A binder for this site on the DUF3800 domain-containing protein from Kocuria had to cover a chemically mixed surface. Leucine, valine and phenylalanine side chains lay among threonines, serines, strand backbone and an aspartate, so hydrophobic groups needed burying without stranding their polar neighbours. All structures here, and every gain, loss or tie, were computed rather than measured.

Target: MSSTQRSSRPLHLPAGTRTSTLFMDESGSKGSGGNFFVLAAIKTGDPDALSRNMKSIRDEFRFHKEEFKFNAVSKNTFGAYKAIIDMLEASGAQIGASIIDKDVHDPFNGRDQWEGHAWISAALIKGLATRNELLTVLCDGISVPKGISYGNEVQRKVNGSFRNTRLASVVSLDSCTCDGLQLADIVAGAIHHSRRGTSVDNFKAQLSRYVRRTFDLDNFNDQRSSRVNIRTILAPQV

Starting 69-residue minibinder: DAAYELLFRLFRQLLFALRQLGLPTSDKPPEEMTPEEMEEEIDRISEENGGKYDSIINGFRRLFEAINQ

Predicted starting complex, target first:
Amino acid sequence: MSSTQRSSRPLHLPAGTRTSTLFMDESGSKGSGGNFFVLAAIKTGDPDALSRNMKSIRDEFRFHKEEFKFNAVSKNTFGAYKAIIDMLEASGAQIGASIIDKDVHDPFNGRDQWEGHAWISAALIKGLATRNELLTVLCDGISVPKGISYGNEVQRKVNGSFRNTRLASVVSLDSCTCDGLQLADIVAGAIHHSRRGTSVDNFKAQLSRYVRRTFDLDNFNDQRSSRVNIRTILAPQV
Amino acid sequence: DAAYELLFRLFRQLLFALRQLGLPTSDKPPEEMTPEEMEEEIDRISEENGGKYDSIINGFRRLFEAINQ
């Protein structure tokens, strides 16, 4: 028996390989808000432009040091939240999400929490990666056992053992210092809020609707376009 | 050429990620850097931080080496 196929081959990168940054964040992972878990990502080829535009909006709204979070939206901040969603759409960024209905399939059942999370992350990244594209992923930190790198595990799952390098690196960091993670939080929260199906018309509901309408979507059900890729483990019921 | 353009895009990705971690990077525009200057900047950041971020940096180093092959 031989196990010599992994990592022993030289990396080959085609001419014209593109590079993109993926910001990932989740909503609903601890059971609050029902049985759904949503992992969302924002993919952009120009993360520096996204950061510059965020700074400009923060300056305009005097929102310099506050963290954008879906669950923190309020009457006084709603204008700033709308502005960053308008900017996100105008930037040409793609949004994606993997949605888990834990009543149907619980990827955390029979696994450590970090292993389930790594599996969902790898599935989402693979769904958003295209041919001749290298991704760098930024996400919040995940607790892992000593001697394990969450980033290496996700990278291994995505790149496989032999032919396909799609992921240059996975970077764990604090969302308070990263605008892209804050945007991913809003997207994840908006999708989770919509899938949960509450009828209360509060500012979270209004923000969820604004995200949806800004991306010209009728709903957050499974769909795929050049700008939006939303998938659940099972197809939605009628 | 195409190899340099890919190296430049990967370098910008790395710099962006390091800046999100709060690490200072060179003020010199990346588009004005040679591949040697890019490598020097990467090595400087690694050394100044005692190798703390080398798991991230080494992913990019492997890709830089593949591009130069």
């Amino acid at each position: 028996m031989s196990s010599t196929q992994r990592s022993s081959r030289p990396l080959h990168l085609p001419a014209g390989t593109r590079t993109s940054t993926l910001f990932m964040d989740e909503s609903g992972s601890k059971g609050s808000g029902g049985n759904f878990f949503v992992l969302a990502a924002i993919k952009t080829g120009d993360p520096d432009a996204l950061s510059r535009n965020m700074k400009s909006i923060r300056d305009e709204f005097r929102f310099h040091k506050e963290e954008f979070k879906f669950n923190a939206v309020s009457k006084n901040t709603f204008g700033a939240y709308k502005a960053i969603i308008d900017m996100l759409e105008a930037s040409g960024a793609q949004i994606g999400a993997s949605i888990i209905d834990k009543d149907v399939h619980d990827p955390f059942n029979g696994r450590d929490q970090w292993e389930g999370h790594a599996w969902i992350s790898a599935a989402l990244i693979k769904g958003l990666a295209t041919r001749n594209e290298l991704l760098t992923v930024l996400c919040d930190g995940i607790s892992v056992p000593k001697g394990i790198s969450y980033g290496n595990e996700v990278q291994r799952k995505v790149n496989g053992s032999f032919r396909n390098t799609r992921l240059a690196s996975v970077v764990s960091l604090d969302s308070c210092t990263c605008d892209g993670l804050q945007l991913a939080d809003i997207v994840a929260g908006a999708i989770h809020h919509s899938r949960r199906g509450t009828s209360v018309d509060n500012f979270k509901a209004q923000l969820s609707r604004y995200v949806r309408r800004t991306f010209d979507l009728d709903n957050f059900n499974d769909q795929r376009s050049s700008r939006v890729n939303i998938r659940t483990i099972l197809a939605p019921q009628v | 050429d195409a190899a340099y353009e890919l190296l430049f895009r990967l370098f910008r990705q790395l710099l962006f990620a390091l800046r999100q971690l709060g690490l200072p990077t060179s003020d010199k525009p990346p588009e004005e850097m040679t591949p040697e200057e890019m490598e020097e900047e990467i090595d400087r950041i690694s050394e100044e931080n005692g190798g703390k971020y080398d798991s991230i940096i080494n992913g990019f180093r492997r890709l830089f080496e593949a591009i130069n092959q």

The binder met the target through helices 1 and 3. Each trial modified the best design so far, called the reference, and was compared with it. All changes were in the binder.

## Trial 1

With I56L/E65D, predicted binding was weaker. On helix 3, Leu56 touched target Val171 just as Ile56 had, and neither acid at position 65 made a lasting contact. The contacts did not explain the loss, and the starting design remained the reference.

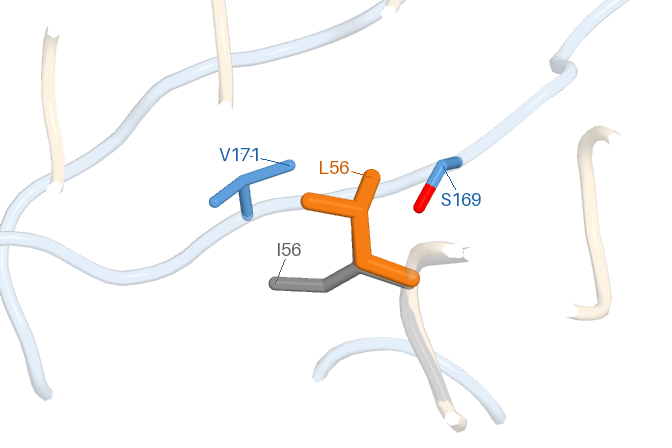
I56L beside target Ser169 and Val171, with the old side chain gray, the new one orange and target residues blue. Dashes in these pictures mark polar contacts in a single prediction; some don't hold up in repeat predictions, and the text doesn't count them.

## Trial 2

L6S/I56L ranked far lower, and the complex could not be modelled reliably. Leu6 on helix 1 had rested against target Leu13 and Thr17. Since I56L had caused no such collapse in trial 1, replacing that hydrophobic cover with a small, polar serine was the likelier cause.

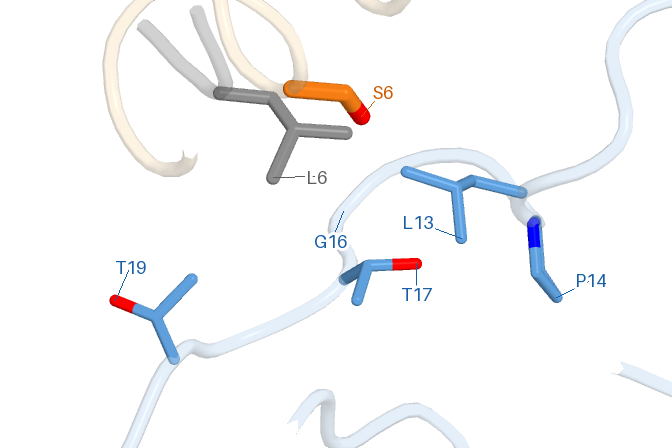
L6S near target Leu13, Thr17 and Thr19.

## Trial 3

A3K/G59K outperformed the reference in silico. Gly59 on helix 3 had only grazed target Ala168. Lys59 hydrogen-bonded to target Asn152 and Gln155 and lay against Gln155 and Ser169, its long chain carrying an amine to those amides. Position 3 made no lasting contact either way, so Lys59 was the more plausible contributor, though untested alone. Both changes entered the reference.

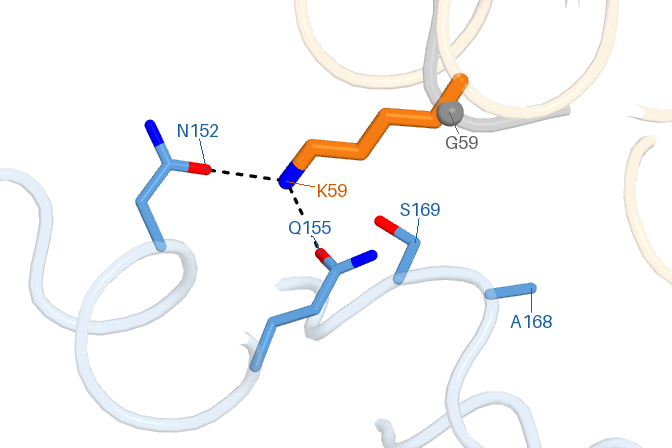
G59K among target Asn152, Gln155, Ala168 and Ser169.

## Trial 4

Q13M/F60H left predicted affinity about level. Gln13 on helix 1 had hydrogen-bonded to target Thr136 and the Ser20 backbone, whereas Met13 made only nonpolar contact, with Thr19, Leu134, Leu135 and Thr136. Position 60 made the opposite trade, exchanging phenylalanine's contact with target Thr136 and Ala168 for a histidine hydrogen bond to Ser169. Neither change was kept.

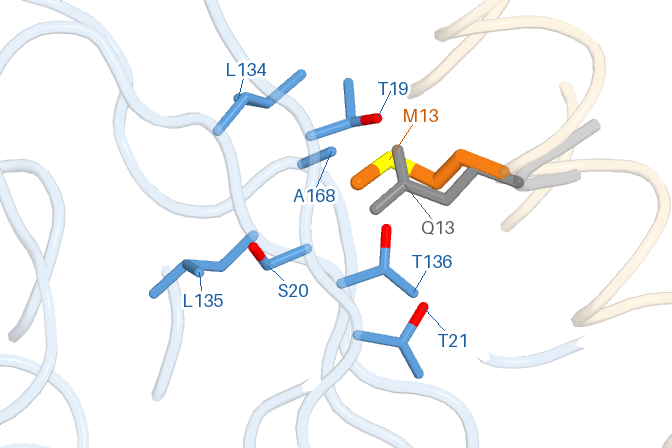
Q13M against target Thr19, Ser20, Leu134 and Thr136.

## Trial 5

R12M/Q20E ranked about the same, and the reference stood. On helix 1, Met12 gave up arginine's salt bridges to target Asp46 and Asp48. Glu20 still touched target Leu138 but lost Leu173, Cys178 and the backbone hydrogen bond to Thr177. These interactions therefore seemed to add little overall.

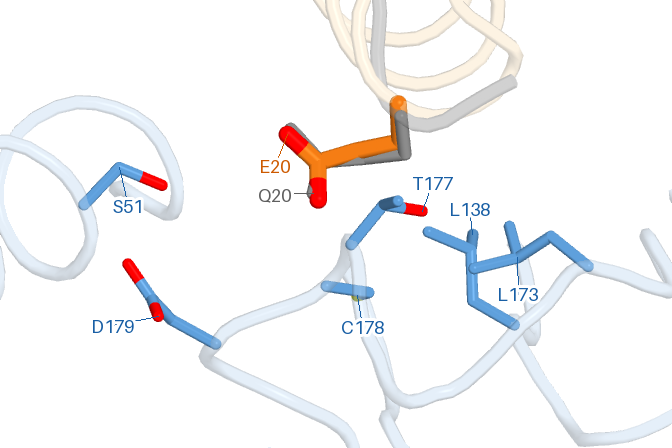
Q20E near target Leu138, Leu173, Thr177 and Cys178.

## Trial 6

Predicted affinity fell sharply with R9T/F16M, which yielded no dependable binding mode. On helix 1, Arg9 had hydrogen-bonded to the backbone of target Thr17, while Phe16 had nestled among target Phe23, Pro47, Asp48 and Leu138. Threonine lacks arginine's reach and methionine lacks a flat ring, so either could have been responsible.

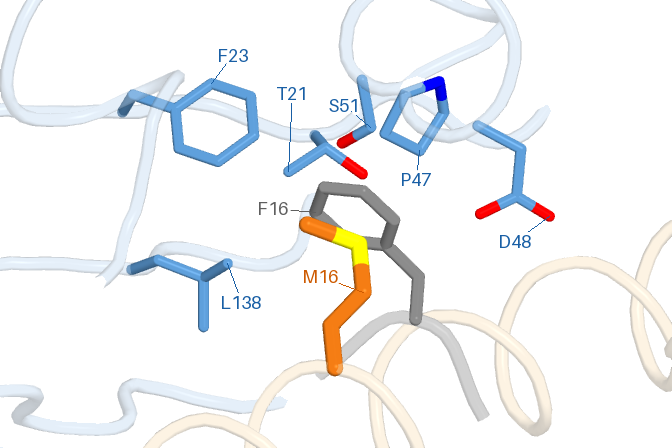
F16M among target Phe23, Pro47, Asp48 and Leu138.

## Trial 7

F16S/L63M underperformed heavily in silico, leaving the binder's placement uncertain. Serine was probably too small and polar to cover the patch under Phe16. Methionine also replaced the branched Leu63 on helix 3, which had touched target Leu11, Leu13 and Ala168, so the two effects could not be separated.

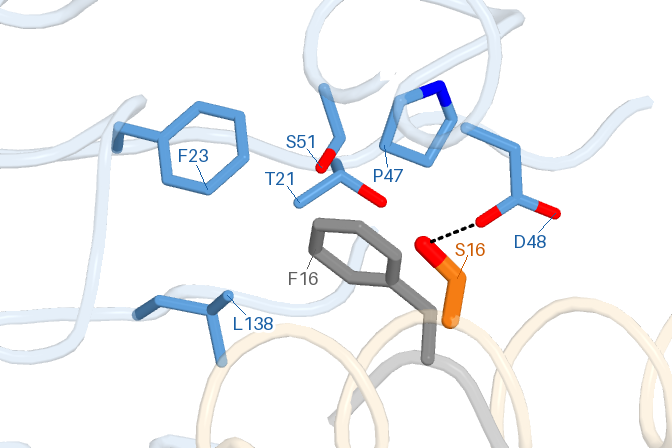
F16S facing target Phe23, Pro47 and Leu138.

## Trial 8

For Q20Y/R62S, predicted binding was much weaker, and no trustworthy complex emerged. Gln20 had fitted against target Leu138, Leu173 and Cys178, and Arg62 on helix 3 against target Leu11. Given that similarly sized glutamate had been tolerated at position 20, tyrosine may have been too bulky, although the shortening at 62 could also have mattered.

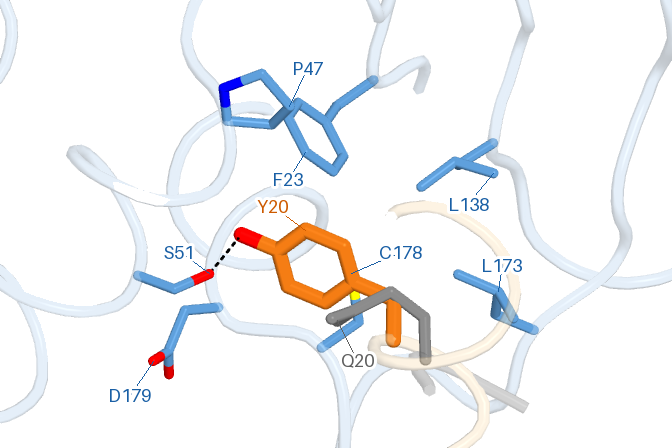
Q20Y near target Leu138, Leu173 and Cys178.

## Trial 9

F16R/R62L ranked far below the reference, with no reliably modelled interface. Arginine would have brought a charge onto the largely hydrophobic patch under Phe16, a likely cost despite target Asp48 nearby. Leucine replaced the arginine beside target Leu11, with unknown effect of its own.

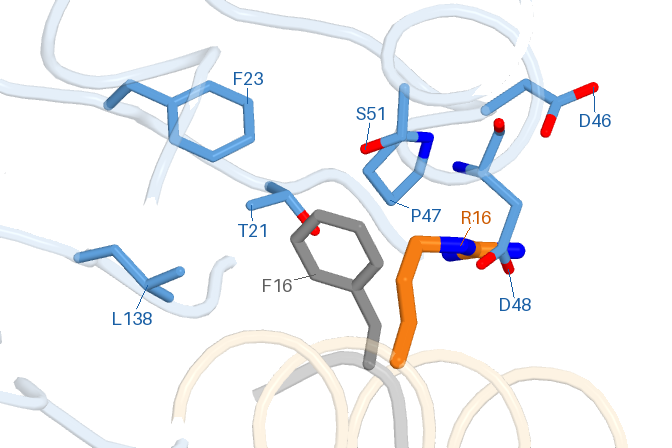
F16R, laid onto the earlier design's pose, near target Phe23, Pro47, Asp48 and Leu138.

## Trial 10

R9L/R19L brought a large fall in predicted affinity. Leu9 still touched target Thr19 but could not donate arginine's hydrogen bond to the Thr17 backbone. Leu19, also on helix 1, lost the salt bridge to target Asp48, and binder Arg12 lost its bridge to Asp46. Removing these polar links together probably accounted for the drop.

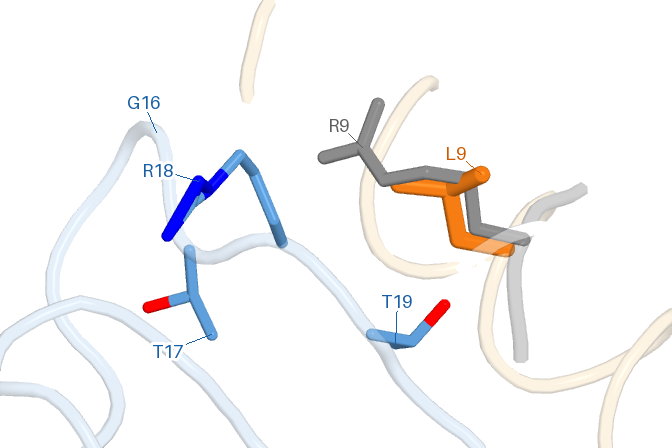
R9L beside target Gly16, Thr17, Arg18 and Thr19.

## Trial 11

Predicted binding was weaker with K59Y/I67L. Tyr59 lay against target Leu11, Leu134, Thr165 and Ala168, abandoning lysine's hydrogen bonds to Asn152 and Gln155. Near the end of helix 3, Leu67 lost isoleucine's contact with target Leu13. Binder Arg12 and Arg19 also lost their salt bridges to Asp48. The new aromatic contacts apparently could not compensate.

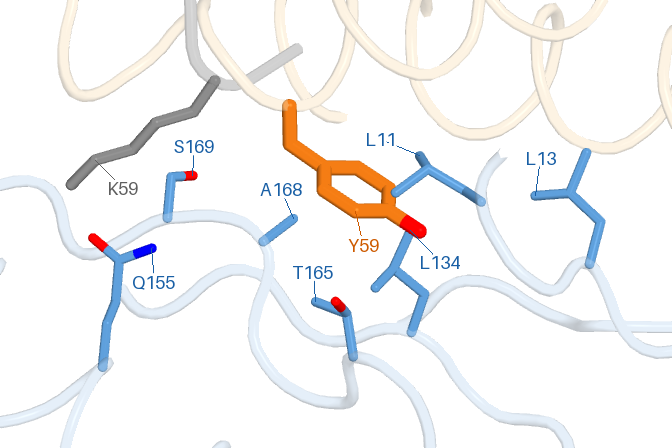
K59Y among target Leu11, Leu134, Gln155, Thr165 and Ala168.

## Trial 12

F16Y/L63Y fell far short of the reference in silico. Tyr16 kept phenylalanine's contacts and added a hydrogen bond to target Ser51. Tyr63 kept leucine's, reached target Thr165 and hydrogen-bonded to the Ala168 backbone, while binder Phe60 lost touch with Ala168. This mostly richer set of contacts did not explain the result, though crowding or the cost of burying hydroxyls might have contributed.

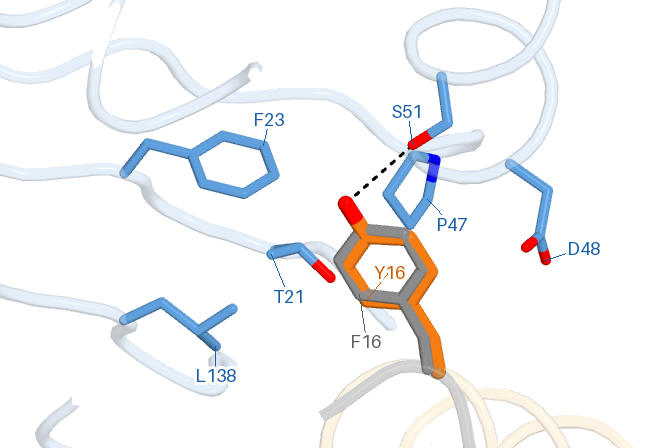
F16Y beside target Phe23, Pro47, Ser51 and Leu138.

## Trial 13

With F8V/F60Y, predicted affinity rose. Tyr60 hydrogen-bonded to target Thr136, which phenylalanine had merely touched, and lay against Ala168 and Ser169. A ring bearing a hydroxyl plausibly suited this partly polar strand surface. Position 8 on helix 1 made no lasting contact, but its share was not isolated. Binder Arg9 gained a hydrogen bond to the target Ala15 backbone, while Arg12 lost its salt bridges. This design became the reference.

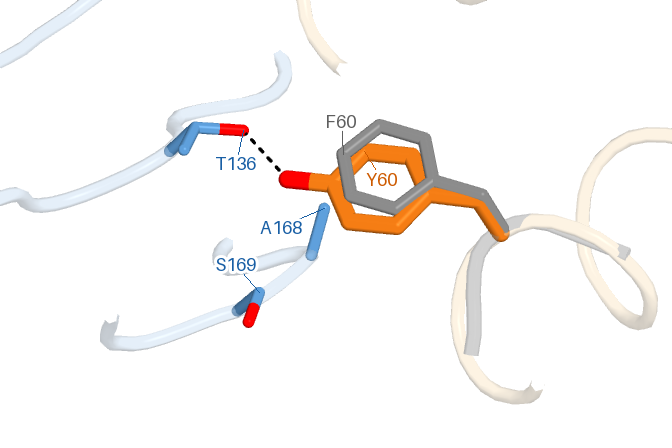
F60Y against target Thr136, Ala168 and Ser169.

## Trial 14

Y60Q/R62H made predicted binding much weaker. Gln60 held none of tyrosine's contacts, and binder Leu63 shifted from target Ala168 to Leu134. His62 settled against target Leu11, which arginine had by then only brushed. Loss of the ring at position 60 was the likelier cause.

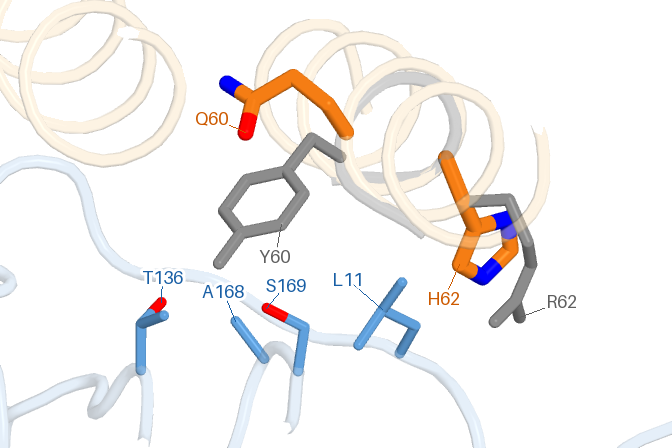
Y60Q and R62H near target Leu11, Thr136, Ala168 and Ser169.

## Trial 15

Q13M/R61K neither rose nor fell appreciably in rank and was not kept. Met13 exchanged hydrogen bonds to target Thr136 and the Ser20 and Leu134 backbones for broader nonpolar contact along those strands. Position 61 on helix 3 had no steady partner. As in trial 4, methionine seemed an even trade.

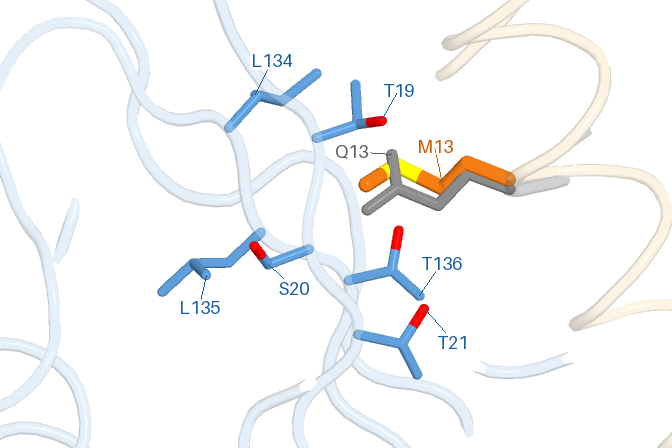
Q13M along target Thr19, Ser20, Leu134, Leu135 and Thr136.

## Trial 16

Predicted binding was essentially unchanged by R12I/R62T, so the reference stayed. Binder position 12 only skimmed target Asp48 before and after, as position 62 did target Leu11. Both arginines appeared peripheral in this design.

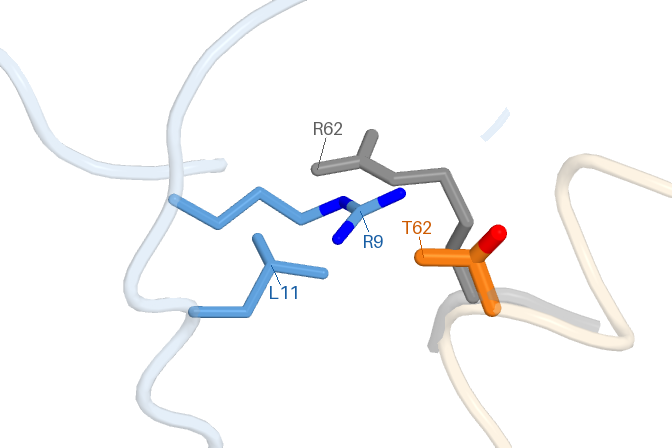
R62T near target Arg9 and Leu11.

## The final design

The best design came from trial 13 and carried A3K/F8V/G59K/F60Y. It ranked far higher than the start, with a confidently predicted interface.

Final sequence: DAKYELLVRLFRQLLFALRQLGLPTSDKPPEEMTPEEMEEEIDRISEENGGKYDSIINKYRRLFEAINQ

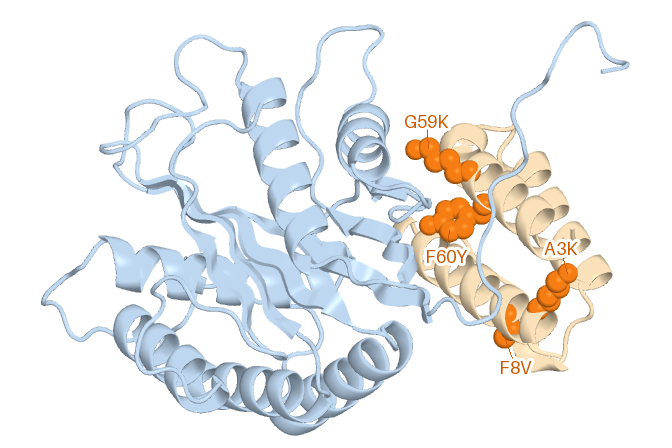
The final complex, with the target pale blue, the binder pale orange and side chains differing from the start as orange spheres.

## What the predictions favored

Because changes came in pairs, these preferences were inferences. On binder helix 1, the predictions favored phenylalanine at 16 against target Phe23, Pro47 and Leu138, and every variant replacing it ranked far lower. They also favored hydrophobic leucine at 6, a long hydrogen-bond donor at 9 for the target's loop backbone, and arginine at 19 opposite Asp48. Position 13 accepted glutamine or methionine, and position 20 glutamine or glutamate.

On helix 3, they favored lysine at 59 reaching target Asn152 and Gln155, and a ring at 60, preferably tyrosine bonding to Thr136. The best design retained branched hydrophobic residues at 56, 63 and 67, covering target Val171, Ala168 and Leu13. Positions 12 and 61 appeared tolerant, and 62 accepted threonine.

The changes to avoid were shrinking the side chain at 6, stripping the arginines at 9 and 19 together, removing the ring at 16 or 60, and placing tyrosine at 16, 20, 59 or 63. Extra contacts alone did not ensure stronger predicted binding.